Researcher: What surface does the binder cover? The target is RsmD, a 16S rRNA guanine methyltransferase from Deinococci, and the binder is a 72-residue minibinder.

Target sequence: MARLRILGGKARGRTLAVPDSARPSPVRLRKALFDYLRGRLPRRGRFLDLYAGSGAVGLEAASEGFEAVLVESDPGAVKTLRENAHKLGLSVRVVHESADRFLERSARTGERFDVVFLDPPYDQDLAAALARVLEAGIVGPGGFVILQHPSDLILPLGERRVYGSSALTIVEVT

Starting design: MTDVQLHVRLLDAISRAEADPSKKREFKRLFRYYDREIRAAARDRRLSRAGRARRVRELEREFAEKLERLLQ

This is the structural model for those sequences.
Amino acid sequence: MARLRILGGKARGRTLAVPDSARPSPVRLRKALFDYLRGRLPRRGRFLDLYAGSGAVGLEAASEGFEAVLVESDPGAVKTLRENAHKLGLSVRVVHESADRFLERSARTGERFDVVFLDPPYDQDLAAALARVLEAGIVGPGGFVILQHPSDLILPLGERRVYGSSALTIVEVT
Amino acid sequence: MTDVQLHVRLLDAISRAEADPSKKREFKRLFRYYDREIRAAARDRRLSRAGRARRVRELEREFAEKLERLLQ
């Protein structure tokens, strides 16, 4: 089982386990993501990790002071995610649900976020996944929707940052 | 149309065009052109920040419209 290190904040230097069902999160990408958010968000708000996997991104957000919600549909990954949060001493909301179900419910109930991060399985239609989050209306003006995707995929909107075989497409909601 | 509505429209058109093998060649040509133009507009230091944003939105709208016509 692979392990990843929390890069900053409350749990800096502690490690988390990566379940077999999840991709390891690139260190450079995670660092750059949170450096970007620190420069753009004056306050830590609410952070949604919509395809949480091991929680590398969502738990990093919690360590950095965000109010984090982590959504994961795989029961084994959910178990590992909850164990990771507990071991790291991080208080997060773990939701065992599909991303689509969560989006539909959040749109209906009016739950809102300052940042939504999504790293869907790469066999999904990633443009459609990004569109579904934007259309759900769960991020207000000044917030961000951030897609992690293979670096050979190019989407012609937002800011694109490349980190080896992975990239981020960052959309500020205006 | 809000910026979000425009982005959803564009992403929807991209998704549909990518899913249709009969449109692959035309889609790639449009995509390559607009990706280059949008990135250039976003970095155009001869424009104000507001001017760059307006030009990017214009290009995004044009791209969505061309993709939608391709899909008809």

Modeller: It covers a largely nonpolar patch, formed by a target helix bearing Ala127, Leu130, Ala131 and Leu134 and a loop running through Ile154, Leu155, Pro156 and Leu157. The target's Asp125, Arg160 and Thr174 offer polar groups nearby. The binder's first helix lies along the target helix, and all three binder helices reach the loop. Every structure here, and every gain, loss or lack of change, is a computed estimate rather than a measurement.

Researcher: The first step mutates the binder's Leu11 to Phe, Ile14 to Ala and Phe31 to Met. What happens?

Modeller: Predicted affinity falls. Leu11 nestles among the target's Ala127, Leu130, Ala131 and Leu157, and Phe extends that reach to Leu134, Leu155, Pro156 and Val171. Ala14 still meets the target's Pro156, while Met31 keeps Ile154 and Pro156 and adds Leu155. The wider contact doesn't explain the loss, and no single mutation can be blamed. The starting sequence remains the working design.

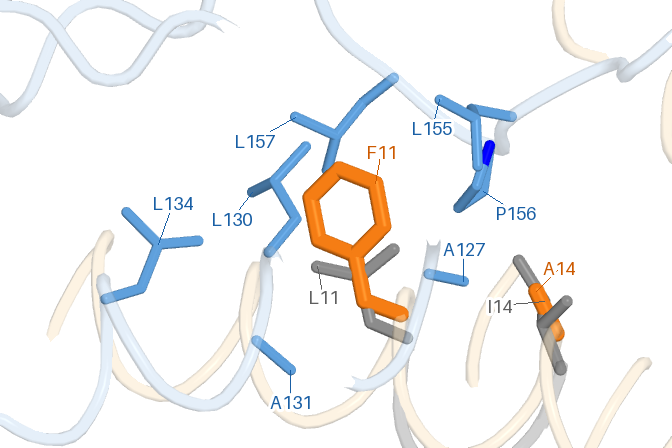
Leu11 to Phe and Ile14 to Ala near the target's Ala127, Leu130, Pro156 and Leu157, with old side chains gray, new ones orange and target residues blue. Dashes in these pictures mark polar contacts in a single prediction; the text counts only contacts that most of the models share.

Researcher: What about Leu11 to Val alone?

Modeller: The modelled interaction gets much weaker, and the binder can no longer be placed reliably. Val is nonpolar too, but it is shorter and branches next to the backbone, so it probably cannot fill the space Leu occupies.

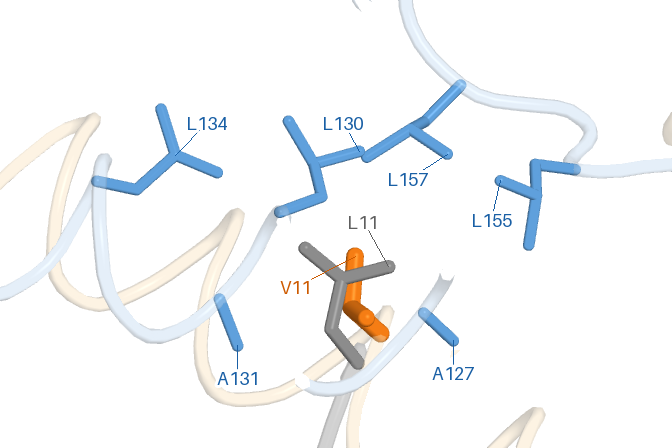
Leu11 to Val, with the target's Ala127, Leu130, Ala131 and Leu157.

Researcher: And Leu11 to Asn?

Modeller: That comes out far behind in the prediction, again with no dependable arrangement. Asn resembles Leu in shape, but its amide would sit among hydrocarbon side chains, likely shedding water without gaining hydrogen bonds in return.

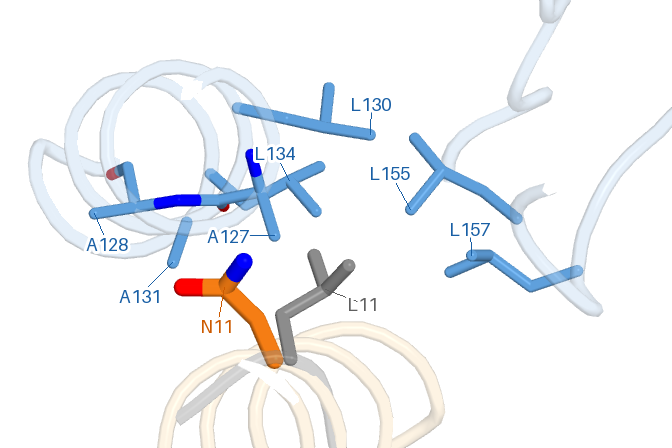
Leu11 to Asn, laid onto the earlier design's pose beside the target's Ala127, Leu130, Ala131 and Leu157.

Researcher: Farther along the first helix, how does Ser15 to Asn fare?

Modeller: It is predicted to impair binding severely. Ser15 hydrogen-bonds to the target's Asp125, whereas the variant has no trustworthy placement. Asn can donate hydrogen bonds as well, so Ser's small size and short reach may be what suit this spot.

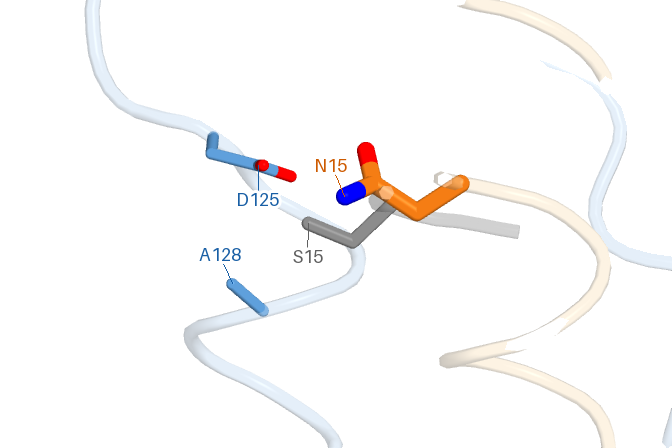
Ser15 to Asn, with the target's Asp125 and Ala128.

Researcher: Suppose the step combines Asp3 to Asn, Val8 to Asn and Ser15 to His.

Modeller: Predicted affinity falls sharply, and the binder's position becomes uncertain. In the working design, Asp3 hydrogen-bonds to the target's Thr174, Val8 rests against its Leu134 and Glu135, and Ser15 engages its Asp125. A polar group at 8 or a ring at 15 could plausibly hurt, but their effects can't be separated.

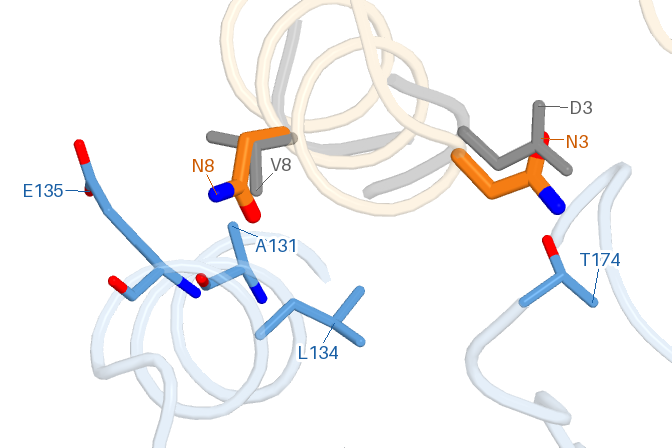
Val8 to Asn and Asp3 to Asn, laid onto the earlier design's pose near the target's Leu134, Glu135 and Thr174.

Researcher: What does Leu11 to Gln do?

Modeller: The variant is predicted to bind far more weakly, with no convincing fit. Gln is longer than Asn but still brings an amide to the target's alanines and leucines. Together with Val, this suggests the site needs both nonpolar character and suitable shape.

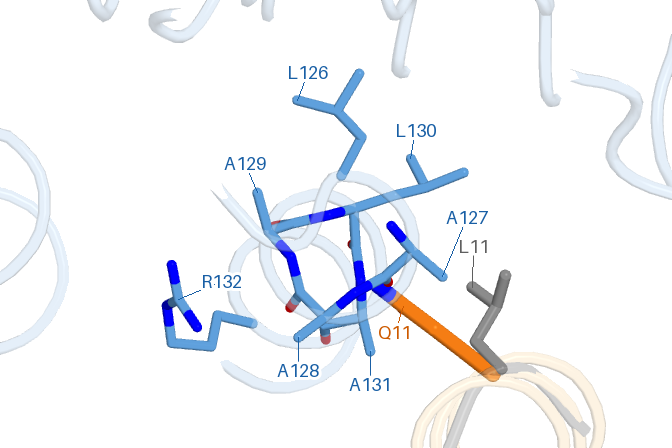
Leu11 to Gln, laid onto the earlier design's pose by the target's Ala127, Leu130 and Ala131.

Researcher: How about Ser15 to Lys with Asp35 to Ala and Ile38 to Tyr, the latter two in the second helix?

Modeller: The modelled interaction gets much weaker, and no reliable complex emerges. Ser15's hydrogen bond is given up. Asp35 only brushes the target's Ile154, Leu155 and Pro156, and Ile38 grazes its Pro156. Since replacing Ser15 alone is already costly, Lys is a suspect, though the others may contribute. The working design is still the starting one.

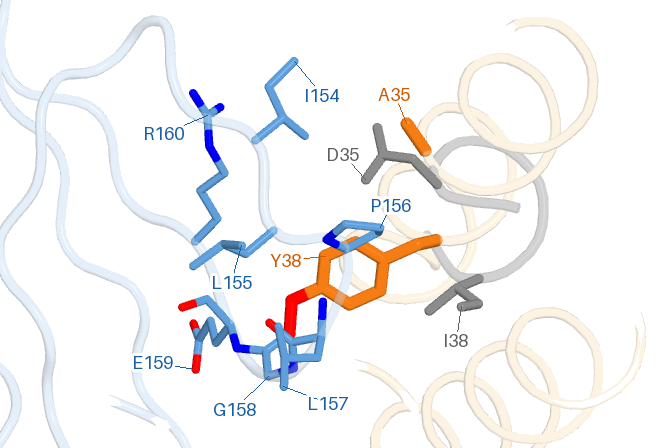
Ile38 to Tyr and Asp35 to Ala, along the target's residues from Ile154 to Arg160.

Researcher: In the third helix, what comes of Glu60 to Met?

Modeller: Predicted affinity rises. Glu60 hardly reaches the target's Pro156 and Leu157, while Met settles against Leu157. The binder's Phe31 also picks up the target's Leu155. A flexible nonpolar chain probably suits this hydrophobic loop better than a carboxylate does. Met60 joins the working design.

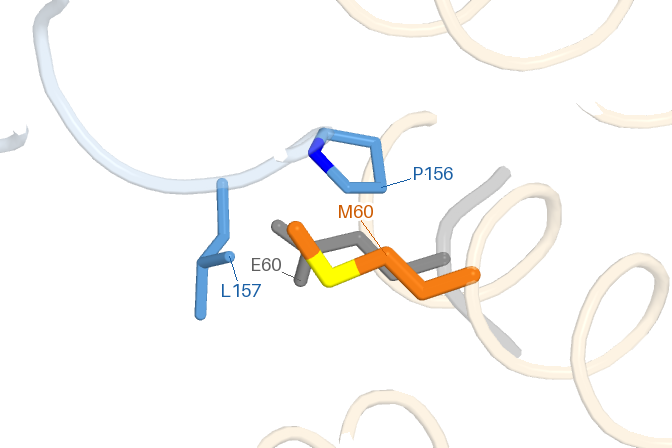
Glu60 to Met, with the target's Pro156 and Leu157.

Researcher: On that background, what about Val4 to Ile, Leu11 to Tyr and Arg39 to Met?

Modeller: They come out far behind in the prediction, with the docking unresolved. Val4 normally leans on the target's Leu134, and Arg39 hydrogen-bonds to its Leu155 backbone, despite lying near the like-charged Arg160. Met cannot donate that bond, and Tyr brings bulk and a hydroxyl into Leu11's nonpolar site. Either could matter, but neither is isolated, and all three mutations are dropped.

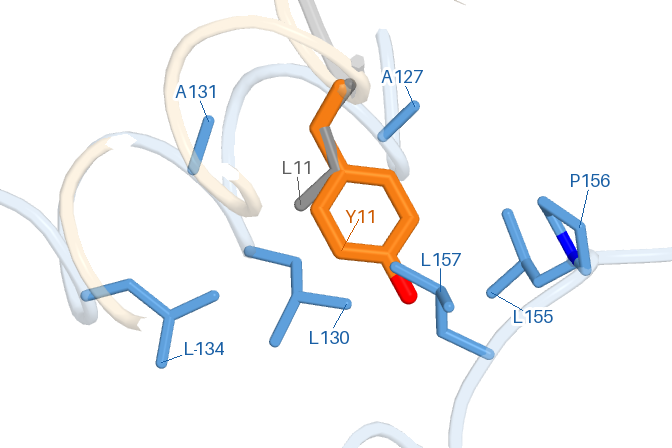
Leu11 to Tyr, among the target's Ala127, Leu130, Ala131, Leu134 and Leu157.

Researcher: And Phe31 to His in the second helix?

Modeller: This is predicted to improve binding. Phe lies against the target's Ile154, Leu155 and Pro156. His keeps only Ile154 of these, but hydrogen-bonds to its backbone, and the binder's Asp35 now presses against Ile154 too. Even a loop with nonpolar side chains exposes polar backbone groups, and satisfying one apparently outweighs the lost ring contact. His31 is carried forward with Met60.

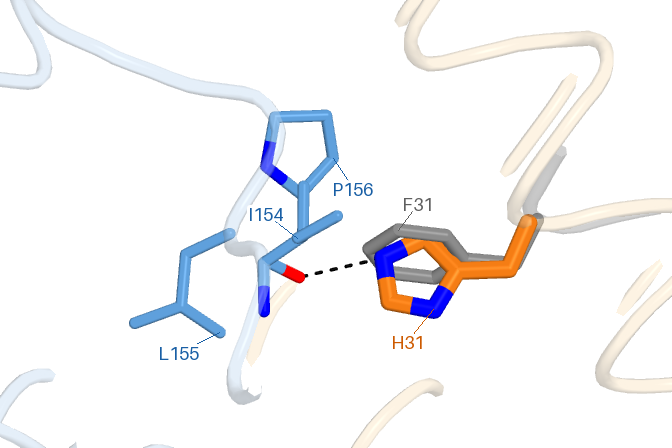
Phe31 to His, with the target's Ile154, Leu155 and Pro156.

Researcher: What is the effect of Arg39 to His?

Modeller: The design is predicted to bind more weakly. In the current working design, Arg39 merely skims the target's Arg160, and His makes no lasting contact. Meanwhile the binder's Glu18 comes close to the target's Asp125, a like charge. That repulsion or the shorter reach might contribute, but the contacts give no firm explanation. Arg39 stays.

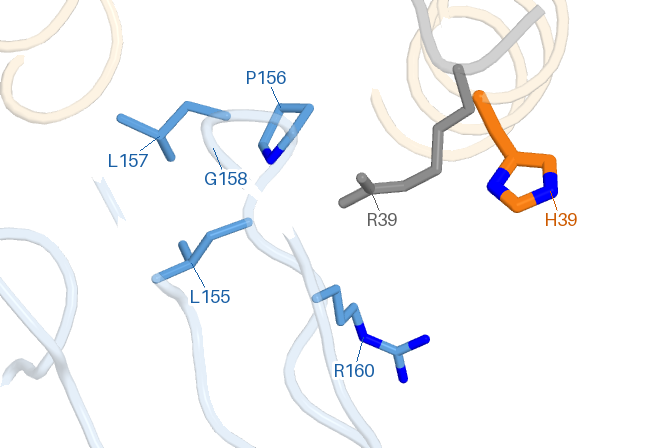
Arg39 to His, near the target's Leu155, Gly158 and Arg160.

Researcher: And its neighbour, Ile38 to Pro?

Modeller: The modelled interaction gets weaker. Ile38's slight contact with the target's Pro156 disappears, and the binder's Glu18 again approaches the target's Asp125. Proline lacks the backbone NH that a helix uses for hydrogen bonding, so distortion of the second helix is a plausible cause. Ile38 is kept.

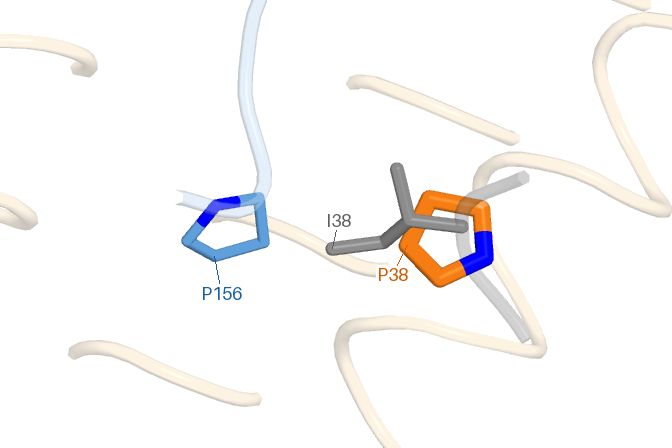
Ile38 to Pro, with the target's Pro156.

Researcher: What happens with Ser15 to Arg?

Modeller: Predicted affinity falls steeply. Arg lies against the target's Asp125 and Ala128, but Ser's hydrogen bond is gone and no salt bridge replaces it. An opposite charge is evidently not enough. As with Asn, His and Lys, the side chain may be too long for the geometry Ser achieves.

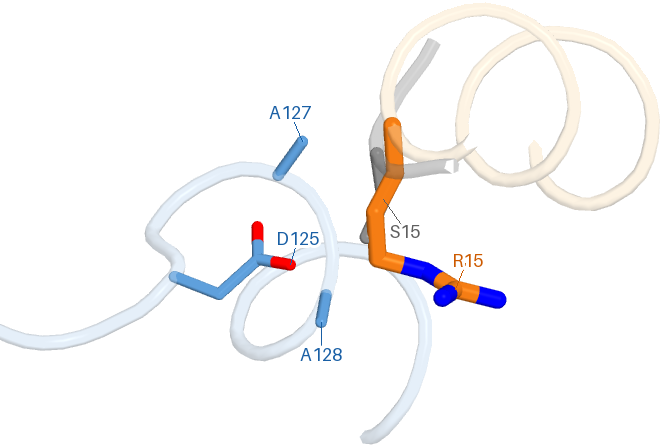
Ser15 to Arg, with the target's Asp125, Ala127 and Ala128.

Researcher: Now take Val4 to Leu, His31 to Trp and Ile38 to Phe.

Modeller: The set is predicted to impair binding greatly, leaving no credible placement. All three side chains grow: one beside the target's Leu134, one at its Ile154 backbone and one near its Pro156. Crowding or loss of His31's hydrogen bond could be responsible, though no individual cause is established. The working design keeps just Met60 and His31 as its mutations.

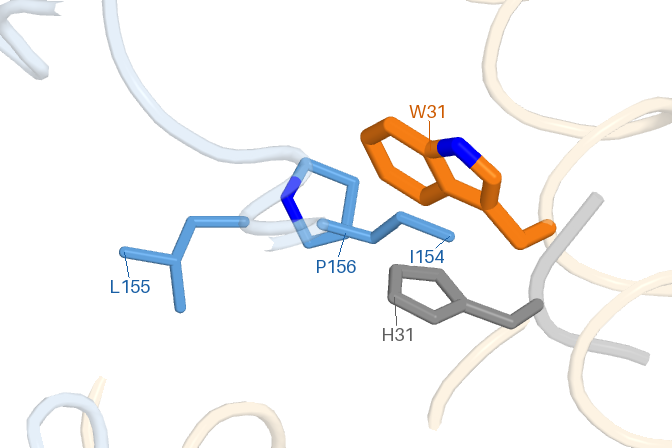
His31 to Trp, with the target's Ile154, Leu155 and Pro156.

Researcher: How do Glu18 to Gln, His31 to Asn and Phe63 to Leu fare together?

Modeller: They come out ahead in the prediction and enter the working design. Asn31 preserves the hydrogen bond to the target's Ile154 backbone, with its side-chain contact shifting from Ile154 to Pro156. Leu63 meets Pro156 as Phe did. Glu18 only grazed the target's Leu153; Gln also brushes Asp125 and Ala127, without a charge to repel Asp125. The binder's Asp35 gains contact with Pro156 and a salt bridge to the target's Arg160. Better charge pairing may help, but the credit belongs to the set.

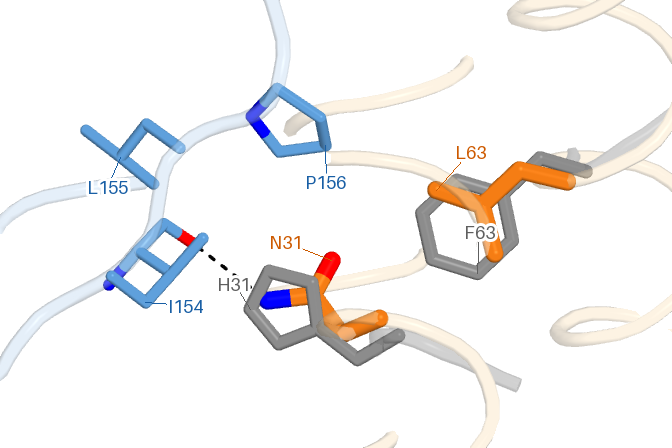
His31 to Asn and Phe63 to Leu, with the target's Ile154, Leu155 and Pro156.

Researcher: Which design is best overall?

Modeller: That one, carrying Glu18 to Gln, Phe31 to Asn, Glu60 to Met and Phe63 to Leu. It is predicted to bind far more tightly than the start, with a confidently modelled interface.

Final design: MTDVQLHVRLLDAISRAQADPSKKREFKRLNRYYDREIRAAARDRRLSRAGRARRVRELMRELAEKLERLLQ

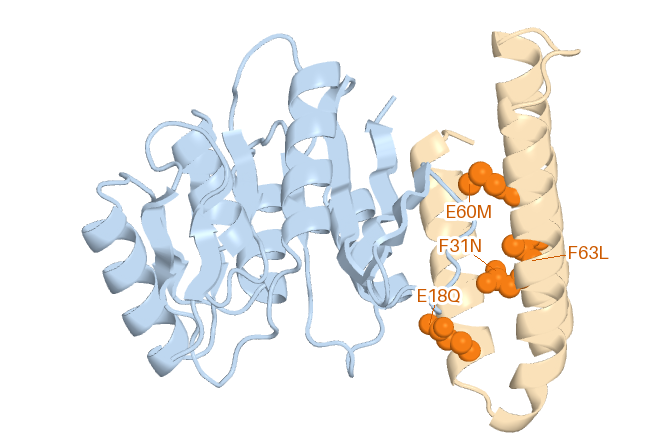
The whole final complex, with the target pale blue, the binder pale orange and side chains that differ from the start as orange spheres.

Researcher: So what does this target want from a binder?

Modeller: The predictions favor Leu at binder position 11, filling the nonpolar site at the target's Ala127, Leu130, Ala131 and Leu157, and a small Ser at 15, hydrogen-bonded to the target's Asp125. The binder's Val4 and Val8 cover the target's Leu134, while Asp3 meets Thr174 and His7 meets Leu157, though these are not tested singly.

At the target's loop, they favor His or Asn at binder position 31 to hydrogen-bond to the Ile154 backbone, with the binder's Ile14, Ile38 and Leu63 around Pro156. Met is preferred over Glu at 60, although its direct contact is not evident in the final model. There, the binder's Asp35 pairs with the target's Arg160, Arg39 reaches the backbone of the target's Leu155 and Gly158, and a neutral Gln18 sits near its Asp125.

They disfavor shorter or polar side chains at 11, larger ones at 15, Pro at 38 and His at 39. Aromatic rings at 11 and added bulk at 31 and 38 also fare poorly, though only in combination with other mutations.